# Editing a nanobody against a Rhodococcus DUF2384 domain-containing protein

Target sequence: MTESANSYSDIVSFKEELHQMFSWVSDTEAANLLYPNHSDAELRLESLRGEGALIRLPRGLNWEYPRFQFDLAAGAVIPIAAHANVDLKAETDPWGALAWWETPIRIAGAQTPLELLARGQLTTRLVDNLTAMRRQAM

Starting nanobody, with each chain numbered sequentially: QVQLVEYGGGSVQAGGYLRLSCVASGSTSGIGFMGWYRQAPGKERELVASILFERFTRYADSVKGRFTISRDNAKNTVYLQMNSLKPEDTAVYYCAAARLSDDEYQYWGQGTQVTVSS

Every structure and binding outcome here comes from computation rather than experiment.

## Arg55Asn + Asp103Trp + Tyr105Asn

Problem: Is this combination predicted to favour binding?

Solution: No, it is predicted to be strongly unfavourable, so the starting design remains the baseline. There, CDR2's Arg55 rests against target Thr103. In CDR3, Asp103 forms a salt bridge with target Lys15, and Tyr105 lies against target Ser7, Asp10 and Ile11. The variant cannot be placed reliably, and no single edit can be blamed.

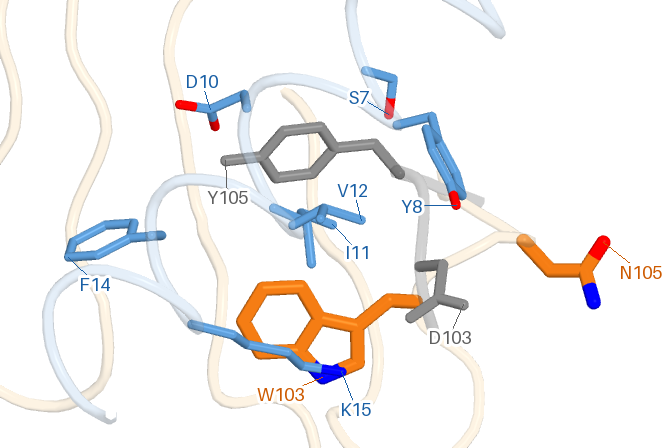
Asp103Trp + Tyr105Asn near target Ser7, Asp10 and Lys15, with old side chains gray, new ones orange and target residues blue. Dashes in these pictures mark polar contacts in a single prediction; some don't hold up in repeat predictions, and the text doesn't count them.

## Ser101Ala

Problem: Which is predicted to bind more tightly, Ser101Ala or the baseline?

Solution: Neither; they look equivalent, and the baseline stays. Serine and alanine both merely graze target Lys15, suggesting that this CDR3 hydroxyl contributes little.

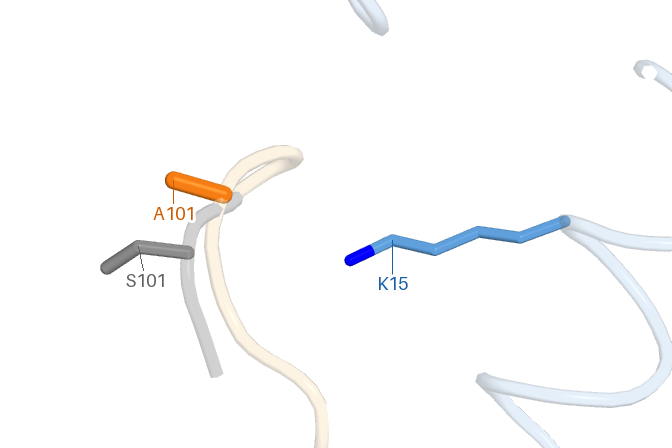
Ser101Ala beside target Lys15.

## Tyr105Thr

Problem: Would dropping Tyr105Thr mean missing a better binder?

Solution: No, predicted binding is about the same, so it is dropped. The smaller threonine gives up the tyrosine's packing and its hydrogen bonds to target Ser7 and Asp10. Target Asp10 also loses its bonds to binder Ser50 and Arg58, but gains a hydrogen bond from framework Tyr37, which may compensate.

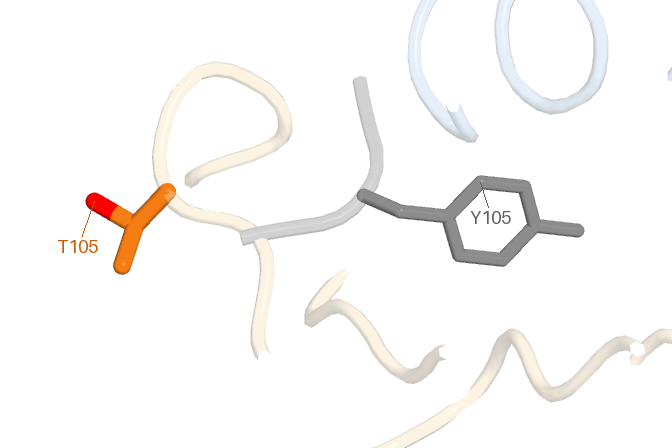
Tyr105Thr in the binder's CDR3.

## Phe53Trp

Problem: Does Phe53Trp strengthen predicted binding?

Solution: No, it stays about the same, and the baseline holds. The larger CDR2 ring keeps its contacts with target Ala99 and Met138 and also reaches target Arg134, apparently without benefit.

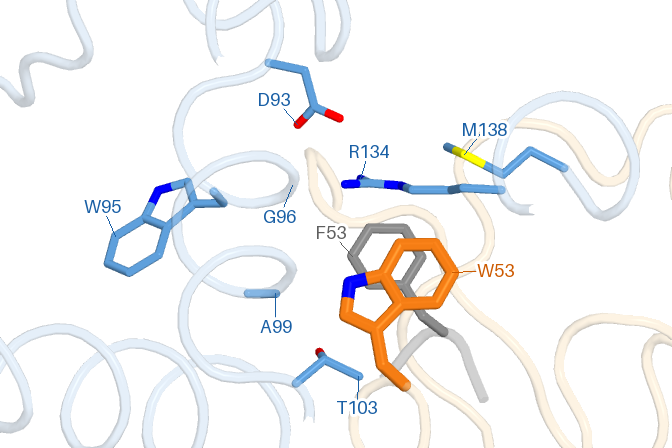
Phe53Trp among target Trp95, Ala99, Arg134 and Met138.

## Tyr105Asn

Problem: Could you say whether Tyr105Asn alone is a favourable change?

Solution: It is predicted to be neutral and is not kept. Like threonine, asparagine makes no lasting target contact, while binder Tyr37 picks up target Asp10. This edit alone therefore cannot explain the first variant's large decline.

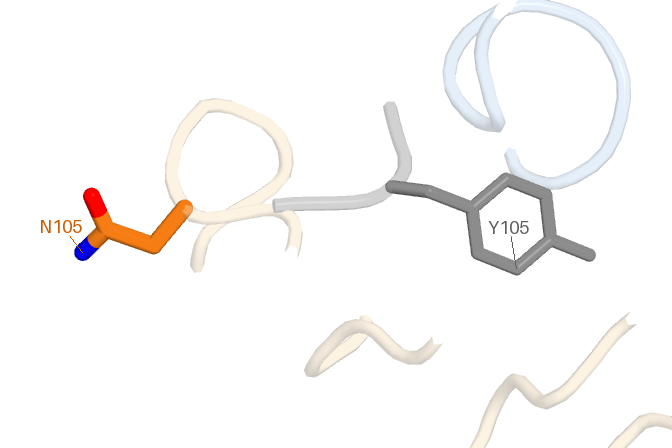
Tyr105Asn in the binder's CDR3.

## Asp102Gly

Problem: Compare Asp102Gly with the baseline: which has the tighter modelled binding?

Solution: Neither, so the baseline stands. This CDR3 position keeps its backbone hydrogen bond to target Lys15. Glycine offers the same backbone groups, which probably makes the acidic side chain dispensable.

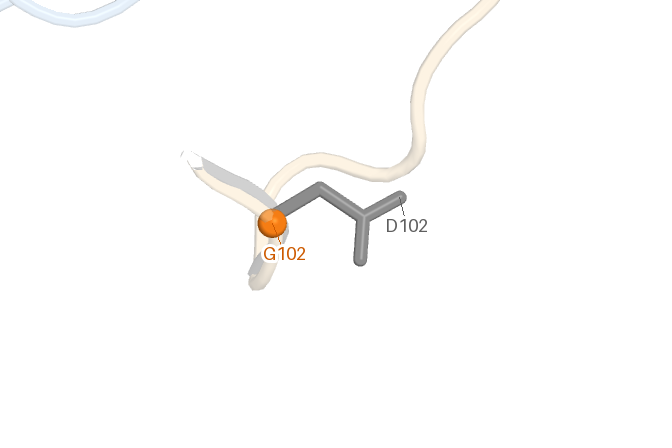
Asp102Gly in the binder's CDR3.

## Leu52Gln + Asp102Val + Tyr105Gly

Problem: Would leaving out this combination mean missing a better binder?

Solution: No, leave it out; predicted binding declines. In the baseline, CDR2's Leu52 touches target Phe14, a nonpolar neighbour that glutamine may suit poorly. Branched valine and flexible glycine could also disturb CDR3's backbone bonds to target Lys15 and Ser7. With no dependable model of the complex, these remain guesses.

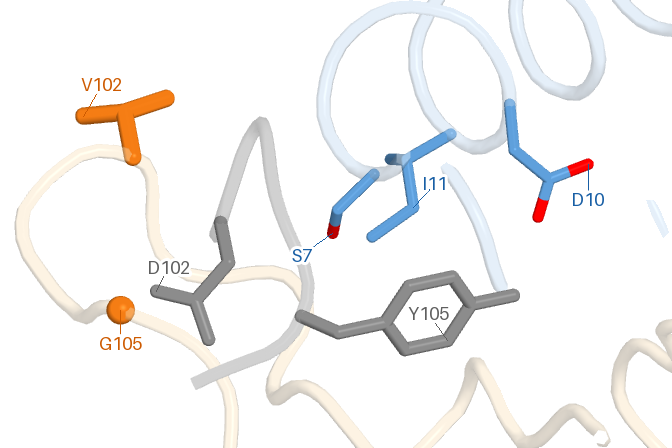
Asp102Val + Tyr105Gly with target Ser7, Asp10 and Ile11.

## Phe56Leu

Problem: Is Phe56Leu expected to strengthen binding?

Solution: No, it stays about level, and the edit is set aside. Leucine preserves this CDR2 position's packing against target Phe14 and Met21, so an aromatic ring seems unnecessary. It loses touch with target Glu102, which gains a salt bridge to binder Arg55.

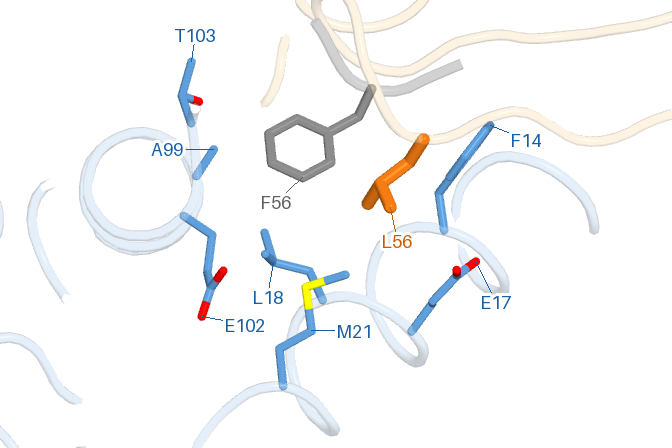
Phe56Leu near target Phe14, Met21 and Glu102.

## Arg58Lys + Ala98Leu + Asp102Ser

Problem: Are these edits favourable for binding the target?

Solution: No, they are predicted to be unfavourable, and the baseline stays. CDR2's Arg58 forms salt bridges with target Asp10 and Glu17, hydrogen-bonds to target Ser13 and leans on target Phe14. Lysine keeps the charge but may not reproduce that network. Leucine might crowd target Ile11, which CDR3's Ala98 only brushes, while serine could in principle keep the backbone bond to target Lys15. The variant's placement is uncertain, leaving the cause unresolved.

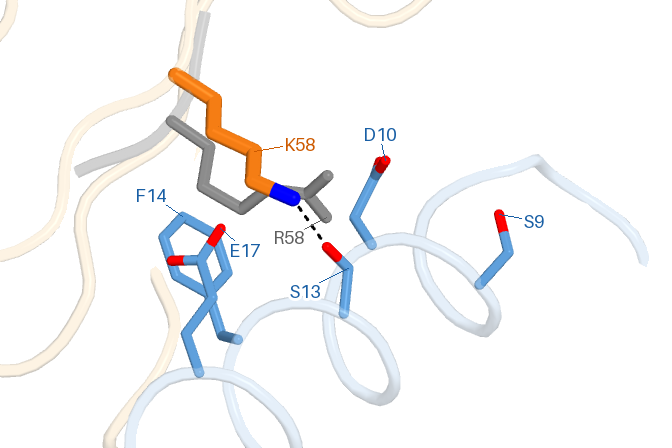
Arg58Lys near target Asp10, Ser13, Phe14 and Glu17.

## Ser50Met

Problem: Which is predicted to bind more tightly, Ser50Met or the baseline?

Solution: The Ser50Met variant, which becomes the baseline. In CDR2, serine hydrogen-bonds to target Asp10 and touches target Phe14. Methionine trades that bond for packing across target Asp10, Ile11 and Phe14, and its long nonpolar chain plausibly covers this helix face better. Binder Tyr37 now hydrogen-bonds to target Asp10, which loses its salt bridge to binder Arg58. Binder Leu52 and Phe53 now rest against target Trp95.

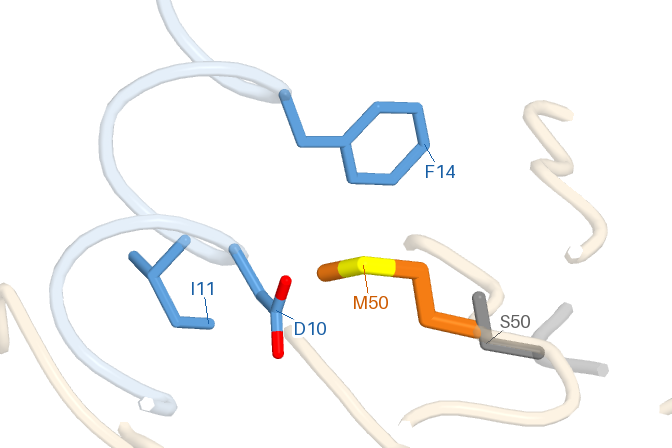
Ser50Met beside target Asp10, Ile11 and Phe14.

## Leu52Val

Problem: If Leu52Val leaves the panel, is a better binder lost?

Solution: No, computed binding is about the same, so it goes. Leucine contacts target Trp95, whereas the shorter valine contacts target Phe14, and binder Met50 loses target Ile11. The exchanges of nonpolar contacts seem to balance.

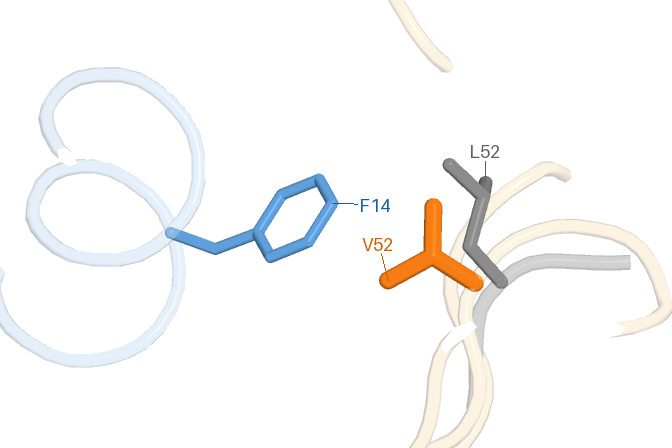
Leu52Val beside target Phe14.

## Phe53Val

Problem: Does Phe53Val strengthen predicted binding?

Solution: Yes, and it joins Ser50Met in the baseline. Both side chains sit against target Trp95. Elsewhere, framework Arg45 gains contact with target Glu3, while binder Tyr37 loses target Ser7. A smaller residue may fit more easily beside the tryptophan, but the contacts do not clearly explain the gain.

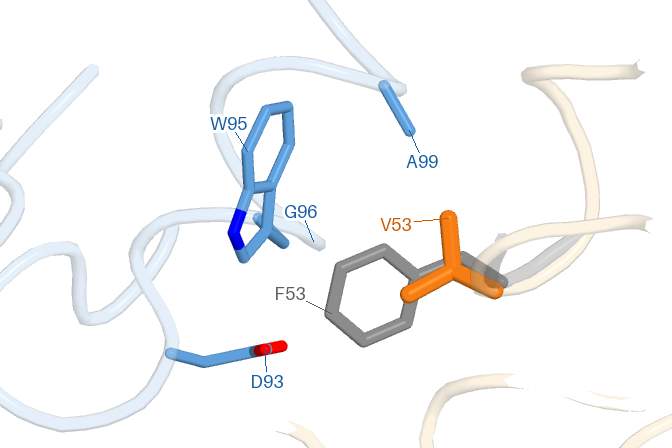
Phe53Val near target Trp95, Gly96 and Ala99.

## Val53Ile + Arg58Tyr + Leu100Tyr

Problem: Could you say whether this combination favours binding?

Solution: Yes, it is predicted to be favourable, and all three edits enter the baseline. The binder shifts on the target. In CDR3, Tyr100 keeps leucine's backbone bond to target Lys15 and extends its packing from target Trp95 to Gly96 and Ala99, small residues that may leave room for a flat ring.

Binder Tyr58 gives up arginine's polar bonds but stays against target Phe14, while binder Ile53 leaves target Trp95 and only skims the surface. Binder Arg55 gains a salt bridge with target Glu102, and binder Ile31 and Asn73 reach target Met138. The credit belongs to the combination, since no variant separates these edits.

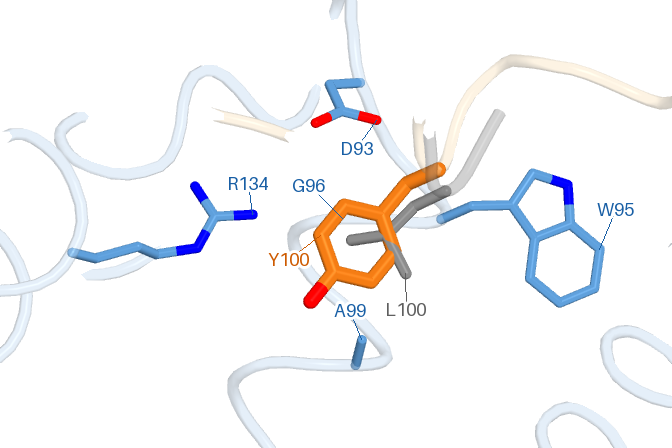
Leu100Tyr near target Trp95, Gly96 and Ala99.

## Tyr105Gln

Problem: Compare Tyr105Gln with the baseline: which is expected to bind more tightly?

Solution: The baseline, by a wide margin, so tyrosine stays. It lies against target Ser7 and Ile11, with a backbone hydrogen bond to the serine, whereas the variant yields no trustworthy arrangement. Threonine and asparagine are tolerated in the starting design, so either the shifted binder relies more on this ring or glutamine is particularly ill suited.

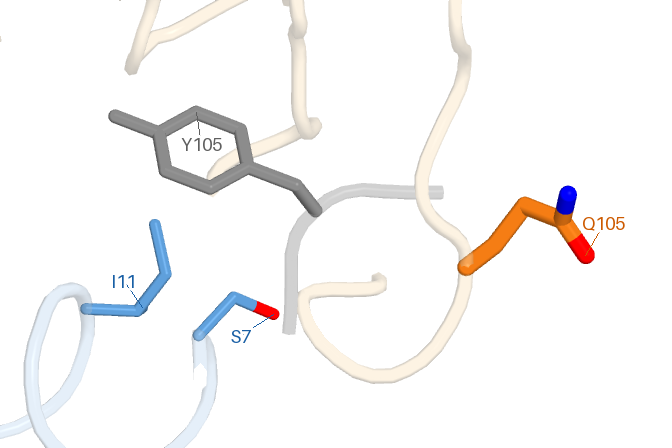
Tyr105Gln beside target Ser7 and Ile11.

## Asp102Ser

Problem: Would dropping Asp102Ser mean missing a better binder?

Solution: No, predicted binding is about the same, and the baseline is unchanged. As with glycine, the backbone bond to target Lys15 survives, again suggesting that the charge matters little.

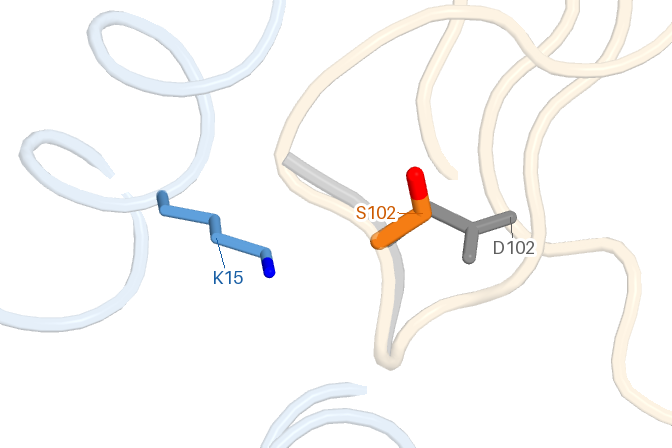
Asp102Ser beside target Lys15.

## What this target wants from a binder

The best design carries Ser50Met + Phe53Ile + Arg58Tyr + Leu100Tyr. It is predicted to bind far better than the start, with a confidently modelled interface.

Final sequence: QVQLVEYGGGSVQAGGYLRLSCVASGSTSGIGFMGWYRQAPGKERELVAMILIERFTYYADSVKGRFTISRDNAKNTVYLQMNSLKPEDTAVYYCAAARYSDDEYQYWGQGTQVTVSS

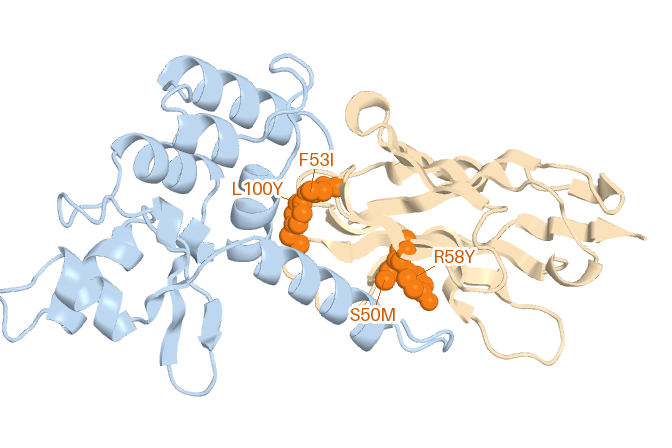
The final complex, with the target pale blue, the binder pale orange and side chains that differ from the start as orange spheres.

The predictions favour nonpolar cover for the target helix bearing Ile11 and Phe14, supplied by binder Phe33, Met50, Leu52 and Tyr58. Methionine at 50 helps by itself, whereas Tyr58 and Tyr100, the latter against target Trp95, Gly96 and Ala99, are supported only together with Ile53. Binder position 53 appears to suit a modest aliphatic residue, and position 56 accepts phenylalanine or leucine beside target Met21.

Around this core, the favoured model pairs binder Tyr37 with target Asp10, binder Arg55 with target Glu102, and binder Asp103 with target Lys15. Binder position 101 tolerates alanine, and 102 tolerates glycine or serine.

The predictions argue for keeping binder Tyr105 in the final design, and particularly against glutamine there. They also disfavour the combinations containing Asp103Trp, Leu52Gln or Arg58Lys, although none of those edits is tested alone.